A tyrosine on one of the target's helices lay at the heart of this site, with all three helices of a 65-residue minibinder gathered around it. The target was a DUF968 domain-containing protein, possibly just one domain of it. Every structure and outcome here was computed, and none was measured at the bench.

Target: MYLPNEDYIKSYSLDYLDYVRKQNCCVTGQQMPDVHHLEAIGTRGGRKEPNQRHFSAIPLCRDLHIEVHQIGLHKFQEKHNIQLWKEAYYYVAKWLLIKMDKAEIKPNIEEYDDKV

Starting binder: MSERERRIRRLAELFLDNFGDQLSPEVVEFLQAVITAEFPDPEDANRGLVPLTVEMREIIRRAQQ

Here is the predicted structure of the unmutated complex.
Amino acid sequence: MYLPNEDYIKSYSLDYLDYVRKQNCCVTGQQMPDVHHLEAIGTRGGRKEPNQRHFSAIPLCRDLHIEVHQIGLHKFQEKHNIQLWKEAYYYVAKWLLIKMDKAEIKPNIEEYDDKV
Amino acid sequence: MSERERRIRRLAELFLDNFGDQLSPEVVEFLQAVITAEFPDPEDANRGLVPLTVEMREIIRRAQQ
């Protein structure tokens, strides 16, 4: 048995952040979003270091990134009719589909769309 | 349910259908929770995302060899 090591976490988590940075805001579709971590990463410099909490990142435009901090998760989700943890899963899943495609693993997905 | 949520559930079903027998019980349970639309606290939800990424990376790595 071989346990995941530091190289897997380093390679995956930062690569995922790059993926998120290239997406449009998951609510408005606006380009060049902020990266919003649903699980806070806490420390100075940690945004550029591998961290498992990077997998909680979602793309939010600056205005909505500010708003979620101002009104909180629950009111934000109600206002925008969105479940942000499902969004985090959604982006992780789409990112994984890209990795599978590069490895020639072709799951059945019928309506893949990056815009929404 | 919204079009977005329907797509999210379809992705979770896709992962279960294609890889469920290679994934840990913890990851399978997380994917099932995505489908049923019930989520724990944000801290608990992240618990499934990390193992999903690790386990899928290993599946992908094995397929490339």
């Amino acid at each position: 048995m071989y346990l995941p090591n530091e190289d897997y976490i380093k390679s995956y988590s930062l690569d995922y952040l790059d993926y998120v940075r290239k997406q449009n805001c998951c609510v408005t579709g606006q380009q060049m979003p902020d990266v919003h971590h649903l699980e806070a990463i806490g420390t100075r410099g940690g945004r550029k270091e591998p961290n498992q909490r990077h997998f909680s990142a979602i793309p939010l435009c600056r205005d909505l990134h500010i708003e979620v901090h101002q009104i909180g998760l629950h009111k934000f989700q109600e206002k925008h009719n969105i479940q942000l943890w499902k969004e985090a899963y959604y982006y992780v899943a789409k990112w994984l589909l890209i990795k599978m495609d590069k490895a020639e693993i072709k799951p059945n997905i019928e309506e893949y769309d990056d815009k929404v | 349910m919204s079009e977005r949520e329907r797509r999210i559930r379809r992705l979770a079903e896709l992962f279960l259908d294609n890889f469920g027998d290679q994934l840990s019980p913890e990851v399978v349970e997380f994917l099932q929770a995505v489908i049923t639309a019930e989520f724990p606290d944000p801290e608990d939800a992240n618990r499934g995302l990390v193992p999903l990424t690790v386990e899928m990376r290993e599946i992908i790595r094995r397929a490339q060899q």

That tyrosine, Y89, belonged to a long target helix with W85 and K86 at one end and the nonpolar L96, L97 and M100 toward the other. Each round applied changes to the running best, initially the starting binder.

Round 1 made L11Y and A12L in binder helix 1. Both old residues had touched target Y89 and formed backbone hydrogen bonds with it, and L11 also lay against Y90, A93 and L97. The variant ranked far lower. It could not be placed reliably on the target, perhaps because two enlarged side chains overfilled a close-fitting spot.

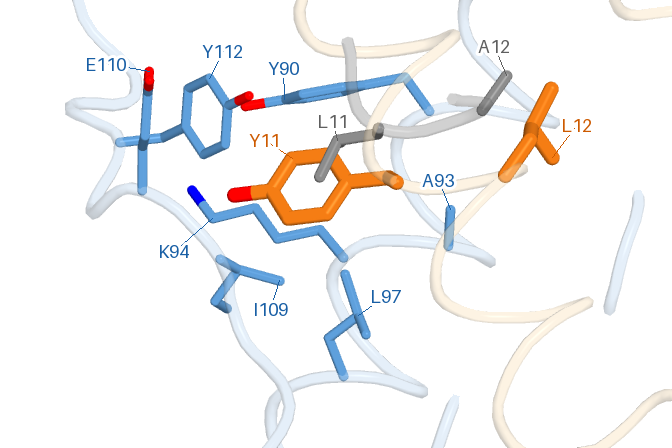
L11Y and A12L near target Y90, A93 and L97, with old side chains gray, new ones orange and target residues blue. Dashes in these pictures mark polar contacts in a single prediction; the text follows the consensus of the predictions, so the two can differ.

Round 2 tried L11I at the same helix 1 site, with F39Y in the loop before helix 3, where phenylalanine had rested on target W85 and K86. The pair underperformed in silico. The pose shifted: I11 lost target Y89 while reaching K94 and I105, and Y39 kept only K86. Isoleucine's branch near the backbone may have fitted poorly, though the tyrosine could share the blame.

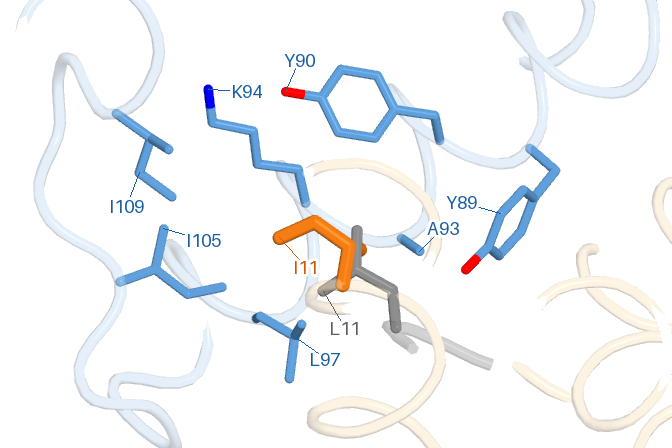
L11I among target Y89, Y90, A93, K94, L97 and I105.

In round 3, L14Q and F19I altered helix 1 where L14 had met target P107 and I109, and F19 had covered M100 and I105. Binding was predicted to be greatly impaired. Q14 hydrogen-bonded to the backbone of target E110, but I19 held no lasting contact, and binder F15 came away from L96 and M100. One polar bond probably could not repay the lost nonpolar cover.

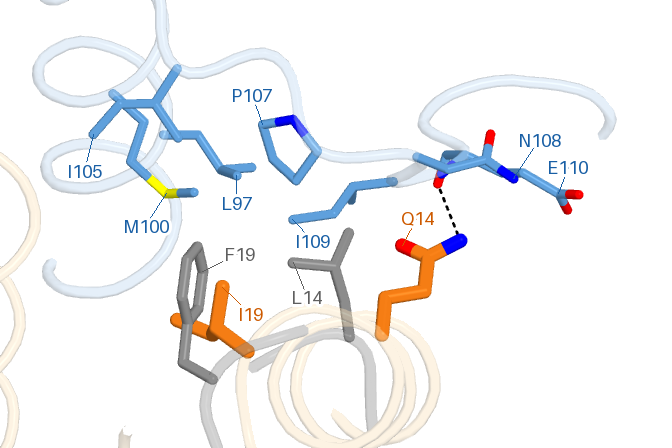
L14Q and F19I with target M100, I105, P107, I109 and E110.

Round 4 moved to helix 3 with T53V and R57M. The threonine had sat against target F55 and W95, the arginine against Y8 and Y12. This design outperformed its parent in silico and became the running best. V53 kept the same partners, while M57 added target W95, L96 and K99. Nonpolar side chains plausibly suited this aromatic patch better than a hydroxyl and a charge, though neither change was tested alone.

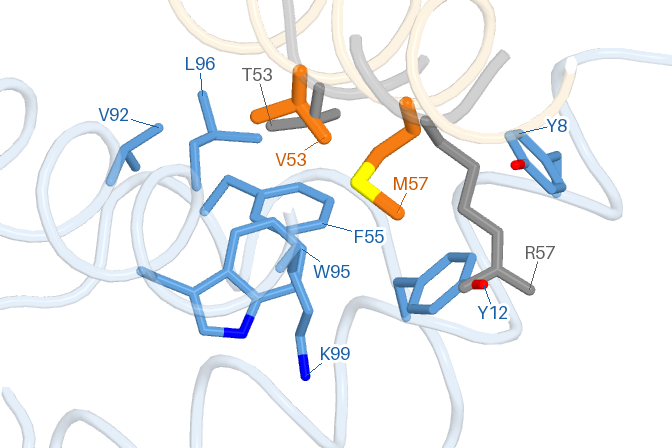
R57M and T53V beside target Y8, Y12, F55, W95, L96 and K99.

Round 5 combined R4K in helix 1 with F30N in helix 2. R4 had made a salt bridge to target E87, hydrogen-bonded to Y91 and leaned on Y90, while F30 had bordered Y89. The ranking fell steeply, and no dependable binding arrangement emerged. Lysine lacks arginine's broad hydrogen-bonding head and asparagine cannot replace an aromatic face, so either loss might have been responsible.

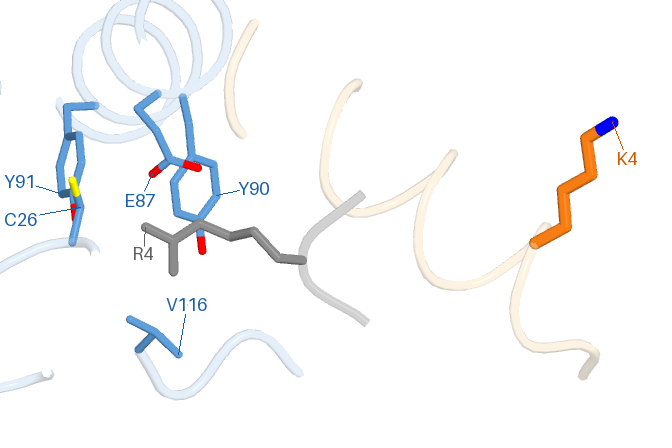
R4K, laid onto the earlier design's pose, near target E87, Y90 and Y91.

Round 6 introduced E5K and R7F in helix 1, where binder E5 had formed a salt bridge with target K86 and binder R7 another with D114. The changes were predicted to impair binding. K5 merely grazed target N81, while F7 settled against Y90 and Y112, with a backbone hydrogen bond to the latter. A new positive charge near K86 may have been unwelcome, but the bulky ring could not be ruled out.

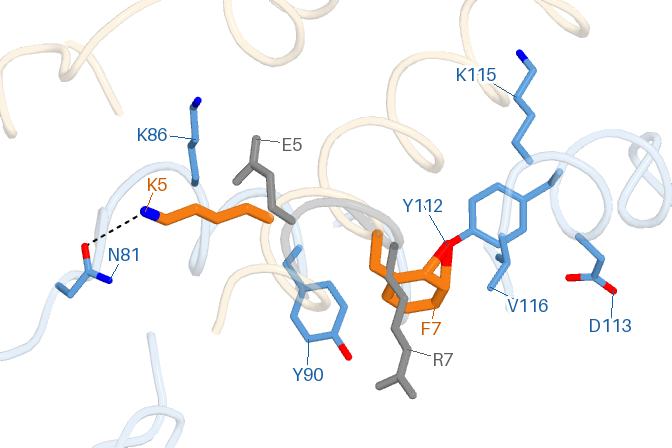
R7F and E5K with target N81, K86, Y90 and Y112.

Round 7 paired E5D, shortening the binder's salt-bridge partner for target K86, with E43R at a helix 3 position that had no regular target partner. The variant ranked about level with the running best, which stayed in place. Neither new residue held on to the target, and binder R7 picked up a salt bridge to D113. The bridge to K86 therefore looked dispensable.

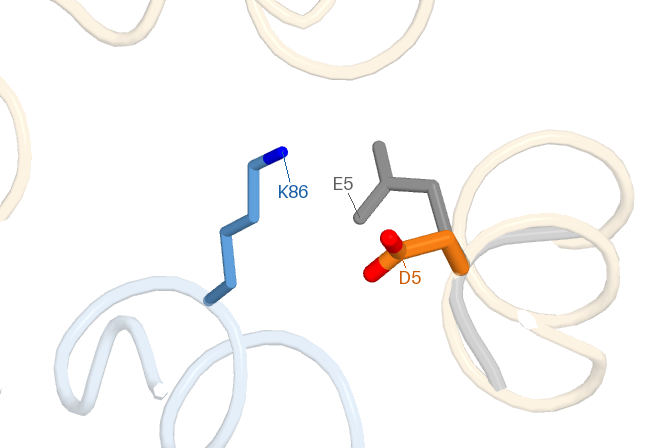
E5D and target K86.

In round 8, R10A trimmed a helix 1 arginine that had brushed target E111 and D113, and V54A trimmed a helix 3 valine next to target I9. Predicted binding was essentially unchanged, and neither was kept. A10 was out of contact, while A54 still reached I9, suggesting that the larger side chains had contributed little.

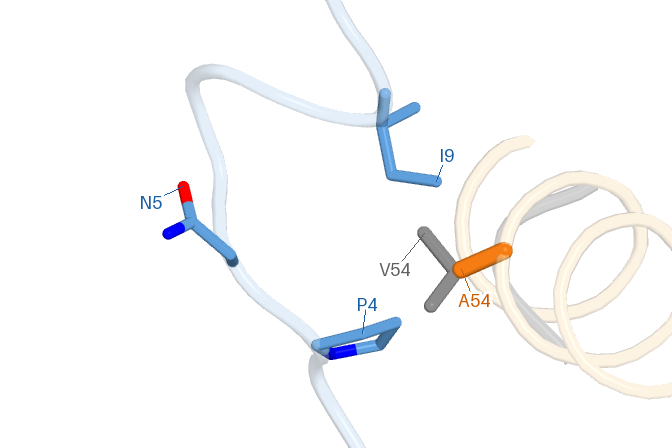
V54A near target P4, N5 and I9.

Round 9 brought A37G, in a binder loop skimming target K86, and M57P, in helix 3, where methionine had spanned target Y8, Y12, W95, L96 and K99. The design underperformed badly in silico. G37 still skimmed K86, but P57 retained only Y8 and L96, and binder V53 lost W95. Proline, short and unable to donate a helical hydrogen bond, was the likelier cause, although glycine may also have loosened the loop.

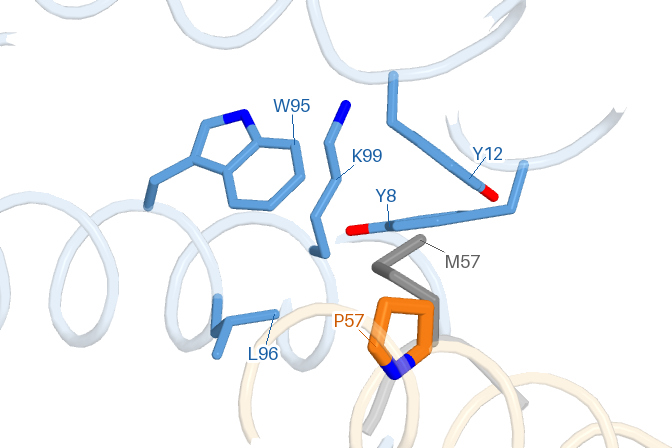
M57P facing target Y8, Y12, W95, L96 and K99.

Round 10 replaced two binder arginines through R7N and R61V. The first, in helix 1, had paired with target D114, and the second, in helix 3, had lain against target Y8. The ranking hardly moved, so the running best stood. N7 touched target Y112 and V61 stayed on Y8, so neither charge seemed essential.

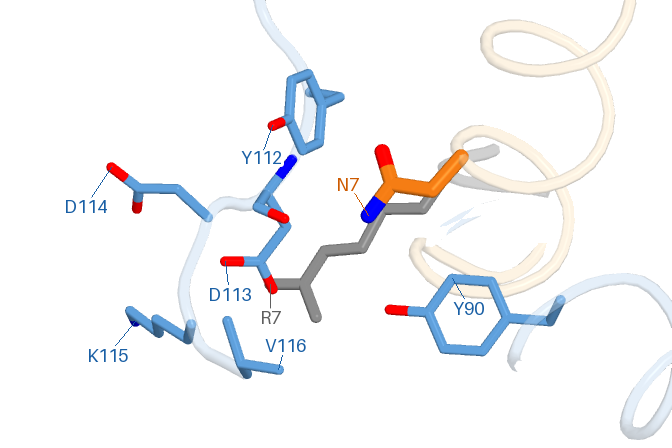
R7N near target Y90, Y112 and D114.

Round 11 made M57L and E58F in helix 3, changing the methionine in the target's Y8, Y12 and W95 patch and a glutamate at the fringe of Y8. The variant performed on a par in silico and was set aside. L57 met target I9, Y12 and W95, while F58 only glanced off P4. Another sizeable, helix-friendly nonpolar residue could apparently serve at 57.

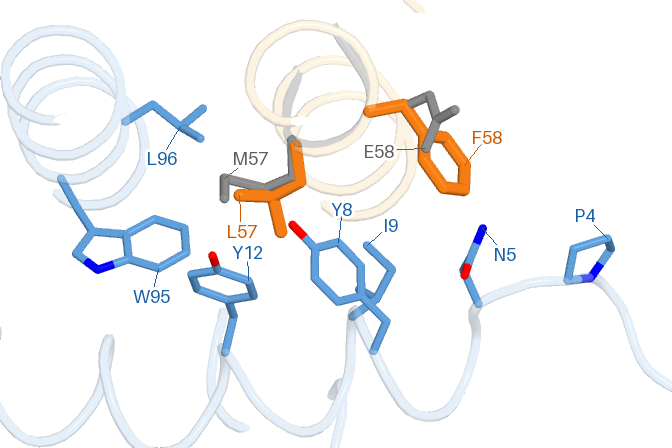
M57L and E58F with target P4, Y8, I9, Y12 and W95.

Round 12 changed the loop before helix 3 with F39P and P40L. F39 had rested on target W85 and K86, whereas P40 had made no consistent contact. The pair was predicted to improve binding and was carried forward as the running best. L40 took over W85 and K86 and made a backbone hydrogen bond with target Q83, which P39 just brushed. Binder V34 and A37 gained backbone hydrogen bonds with K86. Moving the proline may have reshaped the loop to allow these bonds while preserving a nonpolar contact.

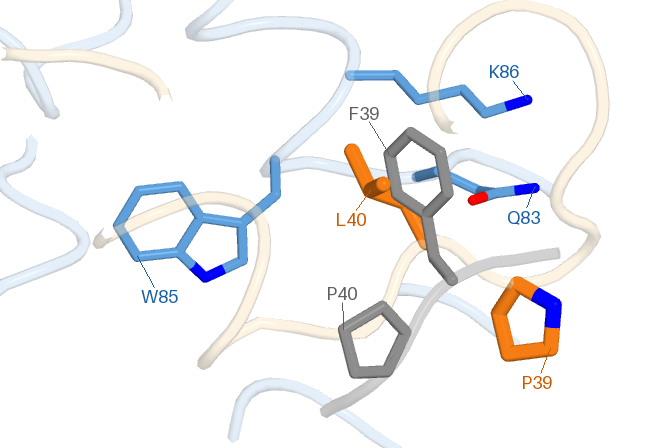
P40L and F39P by target Q83, W85 and K86, with the old binder laid onto the new pose.

Round 13 tested L31R in helix 2 and L52M in helix 3. Both leucines had flanked target Y89, and L52 also reached L96. The result ranked lower. R31 hydrogen-bonded to Y89 and M52 added target V92, but binder L49 lost Y89 and binder M56 lost M100. Bringing a charge into the nonpolar shell around the tyrosine probably cost more than the new bond returned, though it was not tested alone.

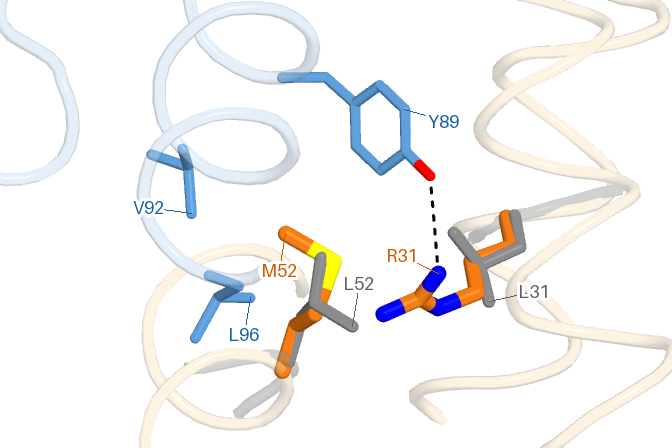
L52M and L31R around target Y89, V92 and L96.

In round 14, L49A and L52I altered helix 3, where L49 had nestled against target A88, Y89 and V92, and L52 against Y89 and L96. Predicted binding was impaired. A49 made only faint contact with target F55, and I52 kept just Y89. A hollow left by alanine in the middle of the interface seemed the most likely explanation.

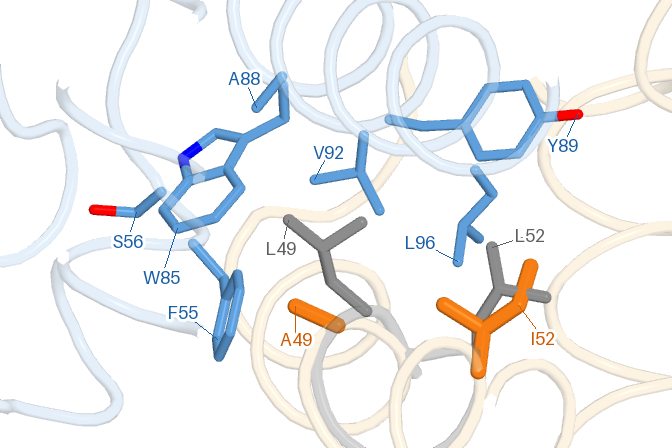
L49A and L52I with target F55, A88, Y89, V92 and L96.

Round 15 stayed on helix 3 with N46L, whose asparagine had touched target E39 and W85, and L52T, again at the leucine beside Y89 and L96. There was no clear difference in rank, and the running best remained. L46 kept the same neighbors, while T52 withdrew from the target. That tolerance hinted that L31R and L49A had driven the two preceding losses.

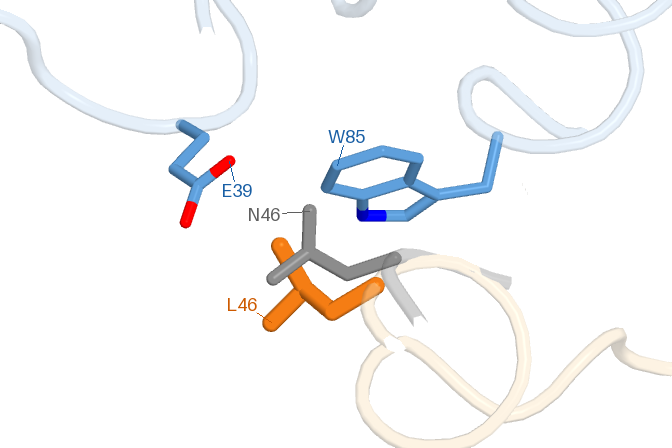
N46L beside target E39 and W85.

Round 16 repeated L52T, removing the leucine by target Y89 and L96, alongside E38R at a loop position loosely near target Q83 and K86. The design tied with the running best in silico and was not adopted. T52 again lacked a firm partner, and R38 only grazed target N81 and K86. The charge at 38 was probably too peripheral to matter.

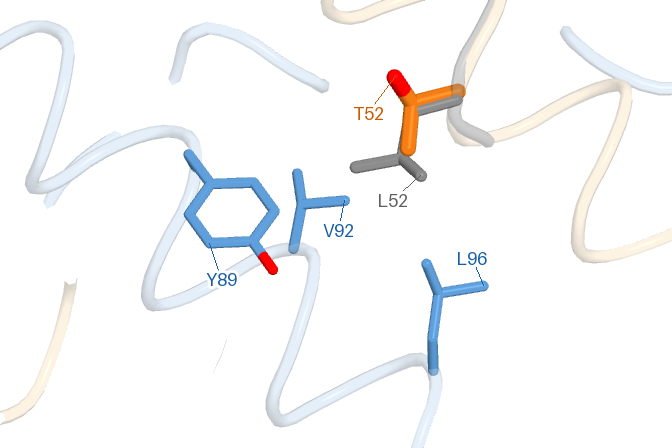
L52T with target Y89, V92 and L96.

Round 17 joined F19Y, at the helix 1 ring lying on target M100, with A37S, at a loop residue that had a backbone hydrogen bond with K86. Binding was predicted to stay much the same, and both changes were dropped. Y19 kept M100, added target P107 and hydrogen-bonded to the backbone of I105, while S37 preserved its bond. Retaining the ring seemingly sufficed, and the extra contacts brought no evident gain.

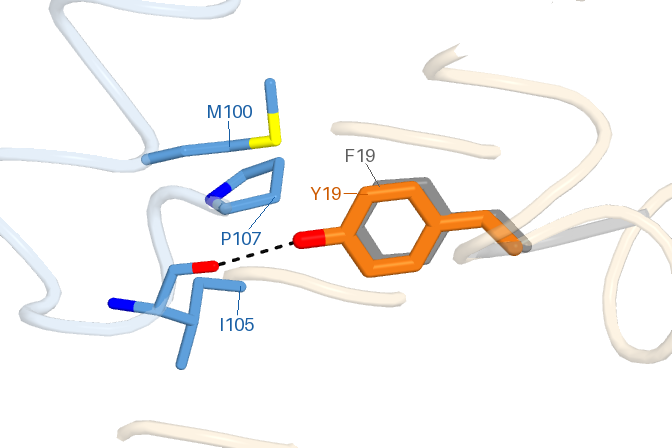
F19Y near target M100, I105 and P107.

Round 18 combined A37S, at that backbone link to target K86, with E43R, at the helix 3 position clear of the target. The ranking held steady, as did the running best. S37 maintained the link and R43 found no partner, as might be expected when one interaction runs through the backbone and the other side chain is uninvolved.

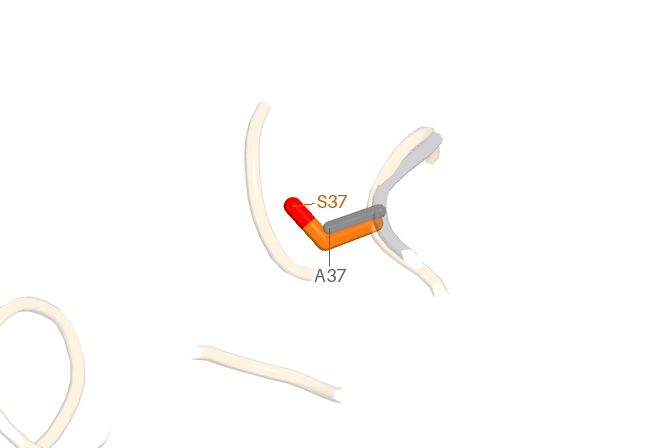
A37S, with no target residue close enough to be drawn.

Round 19 made R7E in helix 1 and N46L in helix 3. R7 had by then only light contact with target Y90, Y112 and D114 through V116, and N46 lay against E39 and W85. In silico the variant was a match for the running best and did not replace it. E7 rested on target Y90 and L46 kept both neighbors, suggesting that even a reversed charge was tolerable at 7.

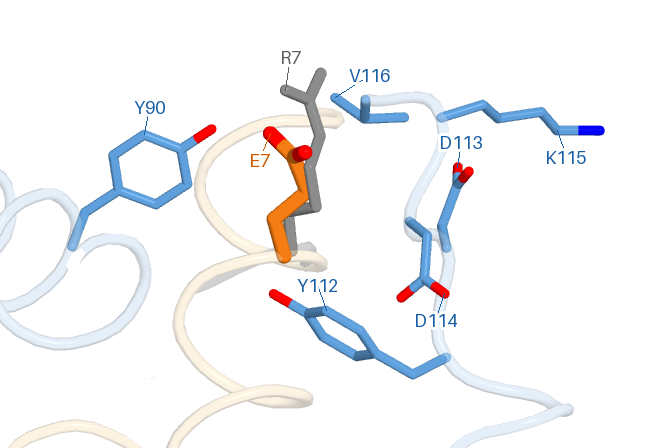
R7E near target Y90, Y112 and D114.

The best design overall came from round 12 and carried F39P, P40L, T53V and R57M. It ranked far higher than the start, with a confidently predicted interface.

Final binder: MSERERRIRRLAELFLDNFGDQLSPEVVEFLQAVITAEPLDPEDANRGLVPLVVEMMEIIRRAQQ

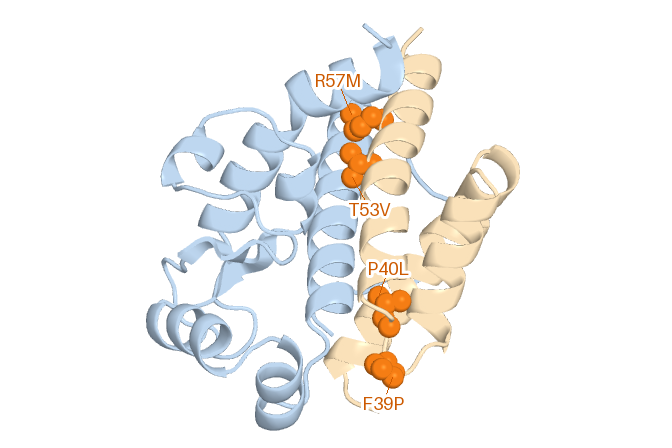
The whole final complex, target pale blue and binder pale orange, with side chains that differ from the start as orange spheres.

For this target, the predictions favored a close-fitting nonpolar shell around Y89, built from binder L11, a small A12, F30, L31 and L49. They also favored L14 against target P107 and I109, an aromatic ring at 19 over M100, and arginine at 4 facing E87. In helix 3, valine at 53 and methionine or leucine at 57 suited the target's aromatic patch. In the loop, P39 with L40 covered target W85 and came with backbone hydrogen bonds to Q83 and K86. Since changes came in pairs, these preferences remained inferences for any single position.

Binder positions 7, 10, 37, 38, 43, 46, 52, 54, 58 and 61 each accepted at least one substitution with little predicted effect. The designs that ranked lower argued against crowding or reshaping 11 and 12, shrinking 19 or 49, putting polar side chains at 14, 30 or 31, using lysine at 4 or 5, and placing proline within helix 3. Added side-chain hydrogen bonds did not make up for lost nonpolar contact in these predictions.